Substitutions in a minibinder against a Chryseobacterium DUF1573 protein

The target is a DUF1573 domain-containing protein from Chryseobacterium.

Target sequence: MKKKEDGTTVDFGTLKKKNILSKNYSFKYINQMHDTLKVYGVLDGCDCTTSKVKEGLYSKNDTIIVETSYNPNKYKDKGLIVKQIFLVTNKTISKYDTIYPFTLKGIVE

Starting binder sequence: SLERRMKRWARRAKKLSRRQWERAARRLGRRIARQGVPLDEMIKQTKKLKKGASEKASSQLIFLYRQYALAKLALEAQ

Structure prediction before any mutation:
């Protein structure tokens, strides 16, 4: 199951939601930009996730760790799930976005 | 207040077409940025309003934040 990962996607495989309230995941993204990034925080795409990041300055090659708690029971998630968490920095990822998306995906039974 | 303006926008956005609420988000985002609201205050308010919101409402609020952030960064680059 381990292959090439860019640190922005976590595939949790299959979750059976009986007997669980939430499950934790970790995104590890290495800042490969030439410039230092200022991280202001994270925004969860859905309140079924609660995510945290250490705010501050990240130099080139620093690791940005986003810790995410996912509650599959909040909206009775079932089947194929894609959730996004957005890293908020002072740099644009594209000319239209200052938010870098992290993806949590898998199947909930 | 910032919270009240964002709440009012969010209520209207639910009733608008995608093109309409995106346009409204750009207008409000630019206005908030021109008023000098700092990034950390805007992210705090966005998180507060997303609490308990539907997935659609959350996505709309994130889009508003993105428009504010782009406008603010453009102003600072001048």
């Amino acid at each position: 199951m381990k292959k090439k990962e860019d640190g922005t996607t976590v595939d949790f495989g299959t979750l059976k939601k009986k007997n669980i309230l939430s499950k934790n995941y970790s995104f590890k993204y290495i800042n490969q930009m030439h410039d230092t990034l200022k991280v202001y925080g994270v925004l969860d795409g859905c309140d079924c996730t609660t995510s945290k990041v250490k705010e501050g300055l990240y130099s080139k090659n620093d690791t940005i760790i986003v810790e995410t708690s996912y509650n599959p029971n909040k909206y009775k998630d079932k089947g194929l799930i894609v959730k996004q968490i957005f890293l908020v920095t002072n740099k644009t990822i594209s000319k239209y976005d200052t938010i870098y998306p992290f993806t949590l995906k898998g199947i909930v039974e | 207040s910032l919270e009240r303006r964002m709440k009012r926008w969010a209520r209207r956005a639910k009733k608008l077409s995608r093109r309409q609420w995106e346009r409204a988000a750009r207008r409000l985002g630019r206005r908030i940025a021109r008023q000098g609201v700092p990034l950390d205050e805007m992210i705090k308010q966005t998180k507060k309003l997303k609490k308990g919101a539907s997935e659609k409402a959350s996505s709309q609020l994130i889009f508003l934040y993105r428009q504010y952030a782009l406008a603010k960064l453009a102003l600072e680059a001048q």

All structures and effects described here come from computational prediction rather than measurement, and real binding may differ.

1. S58L seems to diminish affinity in the prediction. In the parent sequence, this serine on binder helix 4 only grazes the target's loop residues G45 and C46. With leucine the binder has no reliably modelled placement, so there are no new contacts to inspect, though the loop may leave little room for a larger side chain.

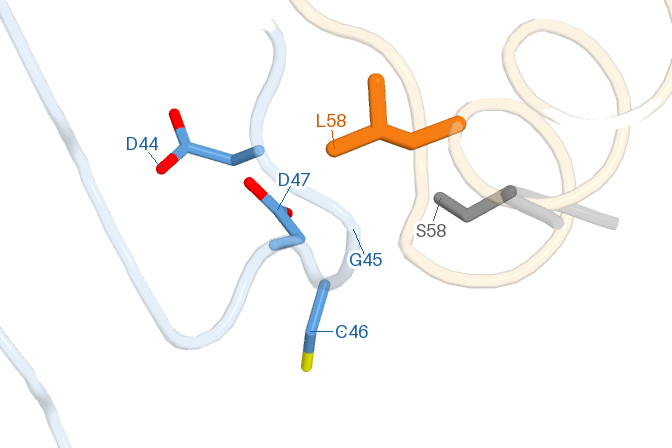
S58L beside target D44, G45, C46 and D47, with the old side chain in gray, the new one in orange and the target's residues in blue. Here and below, any dashes link polar atoms that lie close in one sampled model; the text goes by what most predictions agree on, which may be fewer bonds.

2. With I43F, the binder is expected to bind more tightly. The isoleucine on helix 3 rests against target Y40 and V88. Phenylalanine keeps both and extends over target G41, V42 and L43, while binder K50 also settles against target L43. The broad ring probably covers this largely nonpolar strand surface more completely. This variant becomes the parent sequence.

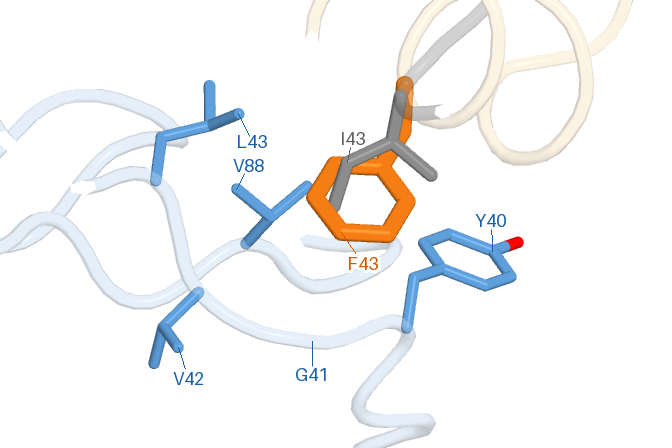
I43F with target Y40, G41, V42, L43 and V88.

3. For F43M, predicted binding moves neither up nor down appreciably. Methionine covers the same patch apart from target V42, and binder K50 leaves target L43. Meanwhile the backbones of binder G52 and A53 form hydrogen bonds to target D47 and Y75, respectively. A long nonpolar side chain apparently serves without being aromatic, perhaps helped by those bonds. Phenylalanine stays.

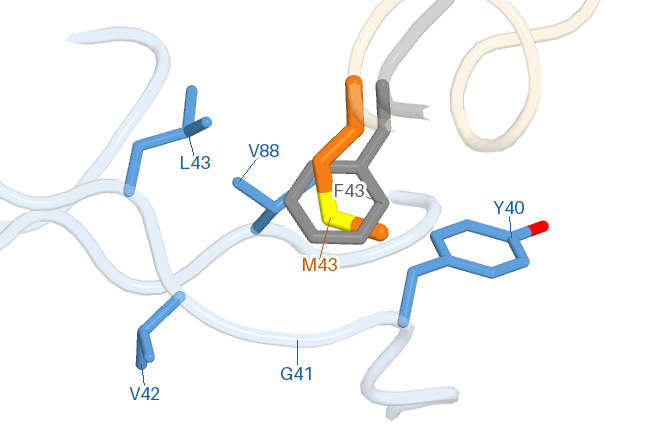
F43M with target Y40, G41, V42, L43 and V88.

4. The predicted outcome of R66Y is a loss of affinity. The arginine on helix 4 lies against target I99 and forms a salt bridge with target D97. Tyrosine preserves the I99 contact but has no charge to offer the aspartate, which likely accounts for the drop.

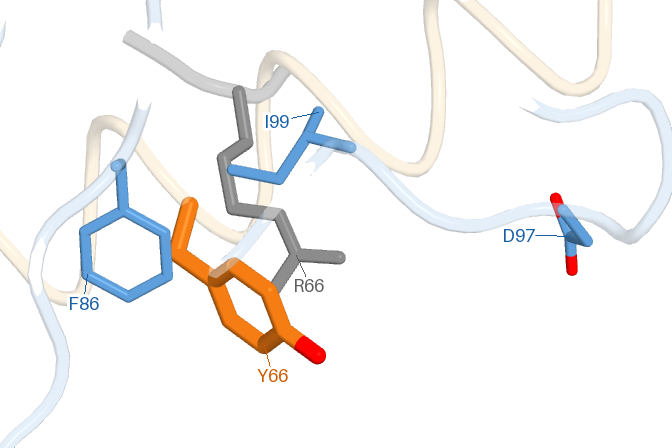
R66Y with target F86, D97 and I99.

5. R66T appears to lower predicted affinity. Threonine also reaches target I99 and also gives up the salt bridge to target D97. Since a large and a small neutral residue both fall short, the missing charge is a more plausible cause than size.

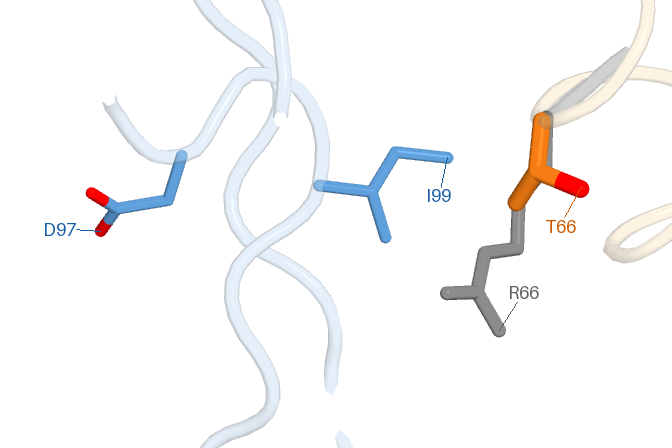
R66T with target D97 and I99.

6. With I62W, the binder is expected to bind far less tightly. The isoleucine on helix 4 sits against target G45 and F86, and the tryptophan variant finds no convincing position on the target. The indole is probably too bulky for a spot where the helix already lies close to the target's surface.

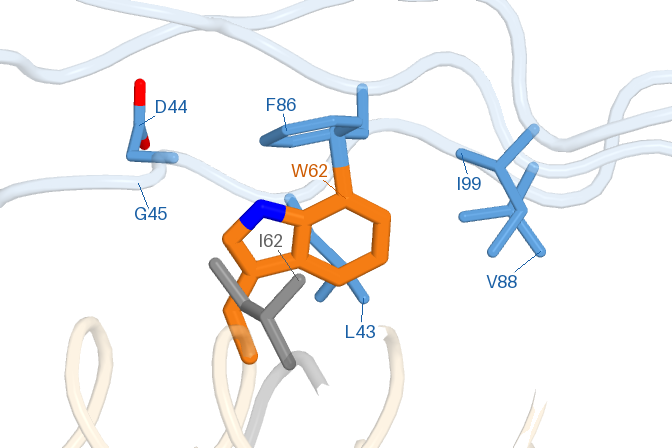
I62W with target L43, D44, G45, F86, V88 and I99.

7. For R66E, the predicted trend in binding is downward. Glutamate loses both the salt bridge to target D97 and the contact with target I99, and merely brushes target F86. An acid is a poor partner for an aspartate, consistent with a preference here for a long, positive side chain. The parent sequence keeps R66.

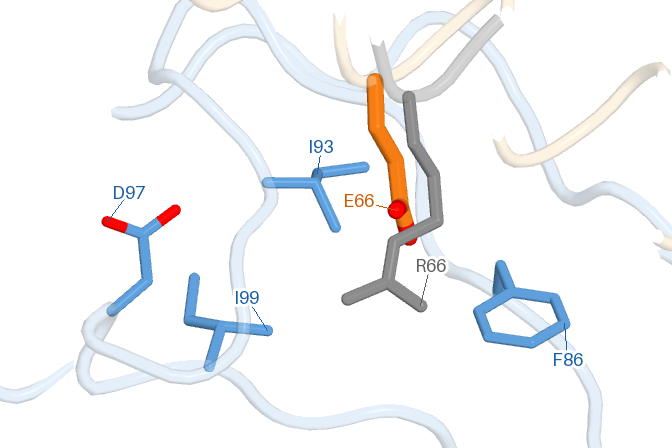
R66E with target F86, I93, D97 and I99.

8. A69V comes out with a predicted loss of affinity. The alanine on helix 4 touches T98 in a target loop, and so does valine, so the contacts alone do not explain the difference. The extra methyl groups may crowd the loop without reaching a new partner.

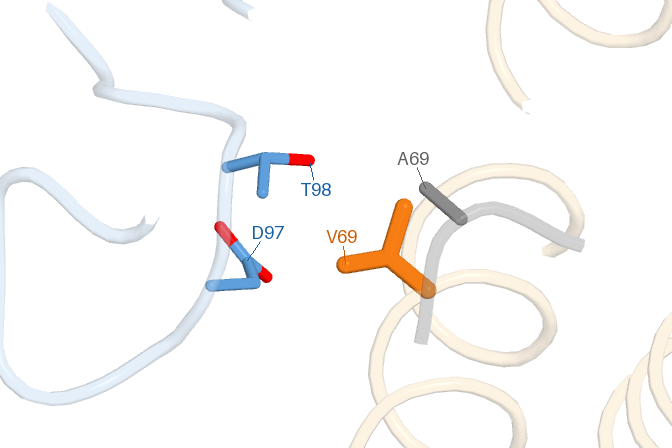
A69V with target D97 and T98.

9. L39R seems to diminish modelled affinity sharply. The leucine on helix 3 nestles against target Y40 and N90, whereas with arginine the complex cannot be placed with any certainty. A long, charged side chain is presumably hard to accommodate where a compact nonpolar one meets the tyrosine.

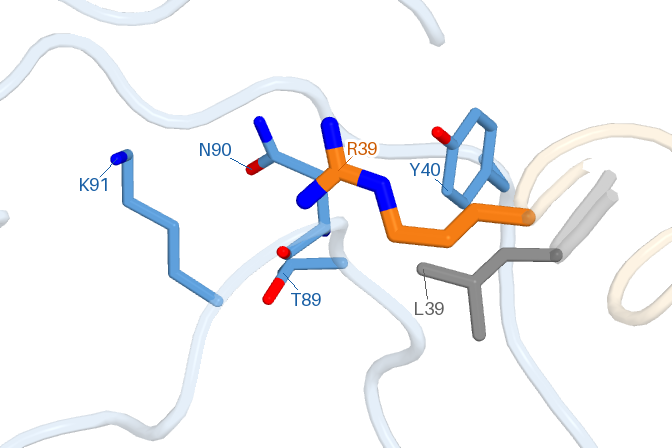
L39R, laid onto the pose of the parent sequence, with target Y40, T89, N90 and K91.

10. With S58K, the binder is expected to bind less tightly. Serine lightly touches target D44, G45 and C46, while lysine reaches target D47 and forms a salt bridge with it. The new ion pair looks attractive but brings no net benefit. Taken with the leucine variant, this suggests that position 58 is better kept small.

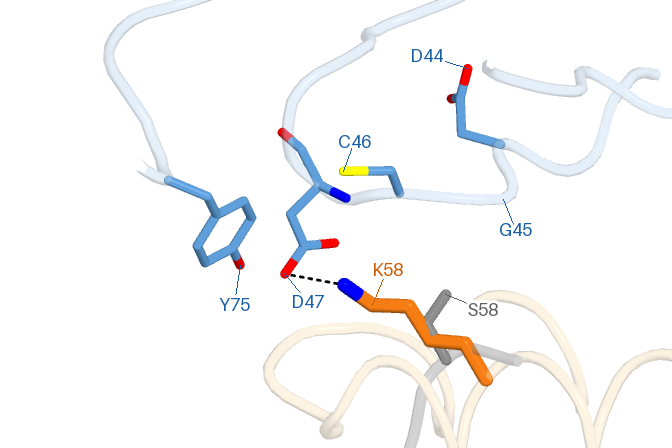
S58K with target D44, G45, C46, D47 and Y75.

11. For K47Y, the computed direction of binding is downward. In the parent sequence this helix 3 lysine lies along target L43, and in the starting design it also donates a hydrogen bond to the backbone of target V42. Tyrosine leaves the binder without a dependable pose. A slender, flexible side chain may suit the target strand better than a rigid ring.

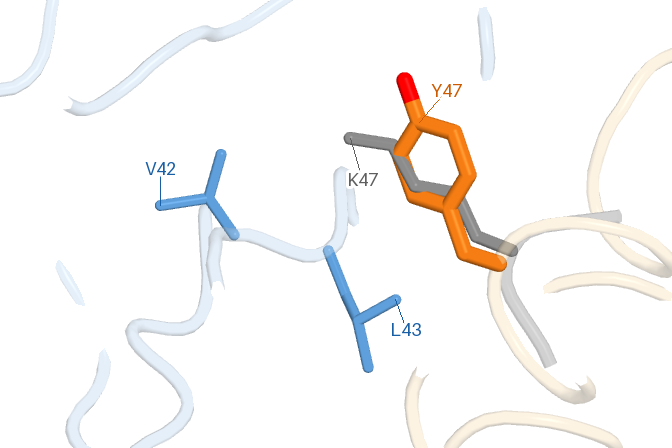
K47Y with target V42 and L43.

12. The prediction for L70I is essentially no change in affinity. The leucine on helix 4 makes only glancing contact with target D97, and isoleucine has no persistent partner on the target. Neither nonpolar side chain seems to contribute much at this edge of the interface, and the substitution is not carried forward.

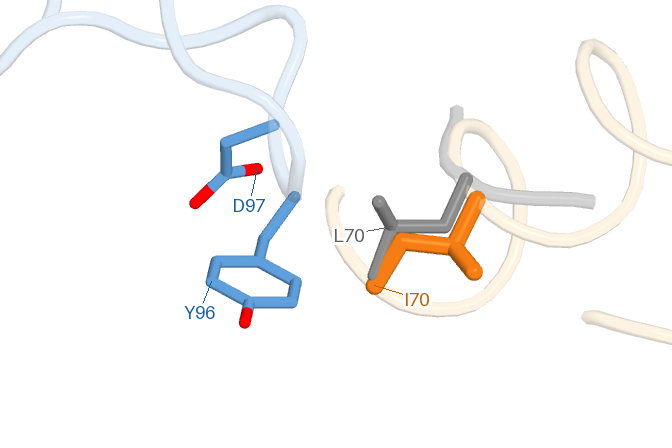
L70I with target Y96 and D97.

13. L70K appears to enhance predicted affinity greatly. Like isoleucine, lysine makes no lasting contact with the target, so direct contacts do not explain the gain. It may help to replace an exposed nonpolar group with a positive charge in the neighbourhood of target D97, but no stable salt bridge is seen. The parent sequence now carries I43F/L70K.

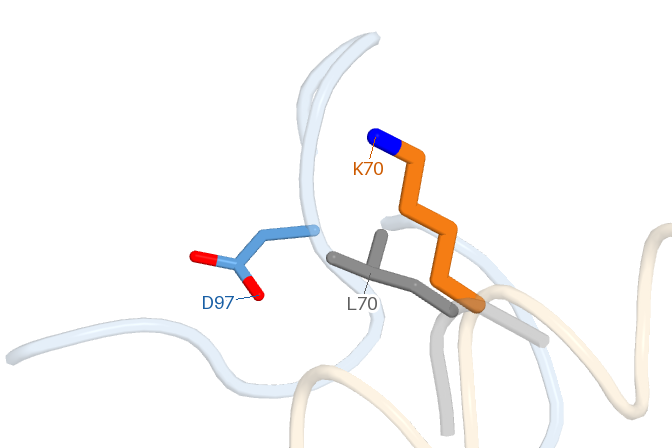
L70K with target D97.

14. With A69E, the binder is expected to bind much less tightly. Glutamate gives up alanine's contact with target T98 and only skims target I99. The disturbance spreads: binder L39 leaves target N90, binder R66 leaves target I99 and binder L73 leaves target T98, although binder Y65 picks up target L43. A larger, acidic side chain near target D97 probably pushes this end of the interface apart.

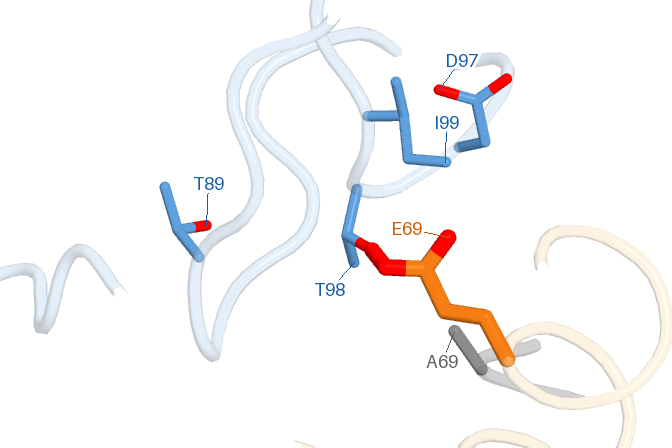
A69E with target T89, D97, T98 and I99.

15. For A53I, predicted binding stays roughly level. This residue lies in the binder loop between helices 3 and 4, and alanine and isoleucine alike are in only marginal contact with target D47 and Y75. The added bulk seems to find nothing to fill, and alanine is retained.

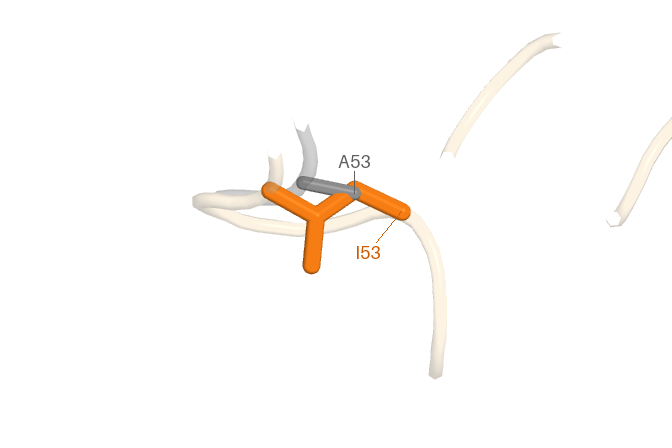
A53I, with no target residue close enough to be drawn.

16. The predicted outcome of A69G is a large gain of affinity. Glycine itself only grazes target D97 and T98, but binder L39 now reaches target T98, binder I62 meets target G45, and binder L73 meets target K91. Removing the methyl group probably lets the helices seat more closely, which fits the setbacks with valine and glutamate. Binder R66 loses its salt bridge to target D97, so that pair is evidently dispensable in this arrangement. A69G joins the parent sequence.

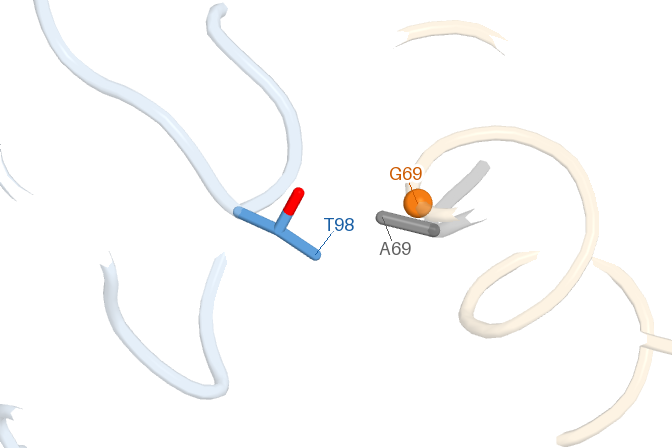
A69G with target T98.

17. F43V seems to reduce affinity in the prediction. Valine holds on to target V88 but no longer reaches target Y40, G41, V42 or L43. Binder K47 loses its hydrogen bond to the backbone of target V42, binder K50 leaves target L43 and binder I62 leaves target G45, against a gained contact between binder Y65 and target L43. Short, branched side chains apparently cannot span this patch as phenylalanine and methionine do, so F43 stays.

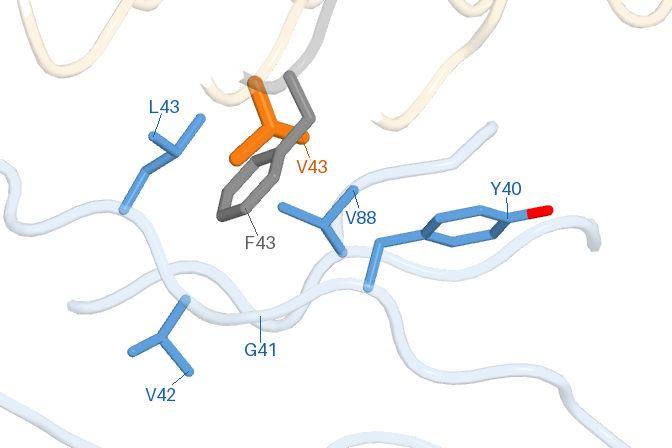
F43V with target Y40, G41, V42, L43 and V88.

The best design overall is I43F/A69G/L70K, which has a confidently modelled interface and is predicted to bind far better than the starting design.

Final binder sequence: SLERRMKRWARRAKKLSRRQWERAARRLGRRIARQGVPLDEMFKQTKKLKKGASEKASSQLIFLYRQYGKAKLALEAQ

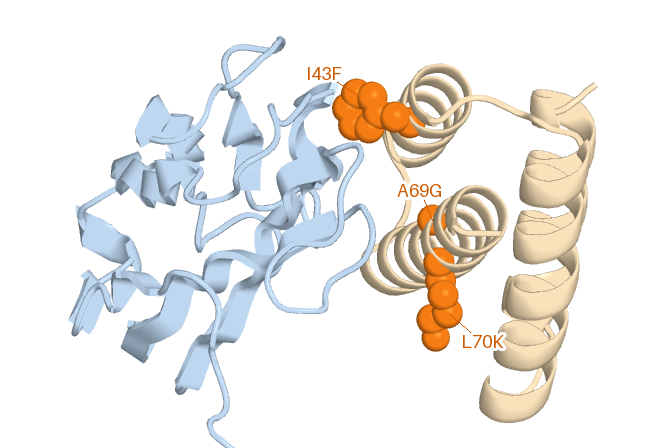
The whole final complex, with the target in pale blue, the binder in pale orange and the side chains that differ from the start as orange spheres.

The predictions favor a binder that lays helices 3 and 4 closely against the target's strands and neighbouring loops. On helix 3, position 43 needs a large nonpolar side chain, phenylalanine or methionine, to cover the target from Y40 to L43 along with V88. Leucine suits binder position 39, against target Y40, N90 and T98. Binder K47 and K50 hydrogen-bond to the backbones of target V42 and D44, respectively.

On helix 4, the predictions favor isoleucine at position 62 against target G45 and F86, and arginine at 66 against target I99, even though its salt bridge does not survive in the final design. They prefer a small residue at 58, glycine at 69 facing the target's D97 and T98, and lysine over leucine or isoleucine at 70. Binder E55 pairs with target K83, binder Y65 covers target V88 and I99, and binder L73 meets target K91, D97 and T98, though these binder positions remain untested.

The changes to avoid, by these predictions, are added bulk at binder positions 58, 62 and 69, acids at 66 and 69, arginine at 39, tyrosine at 47 and a short side chain at 43. A close overall fit appears to matter more to this target than any single salt bridge.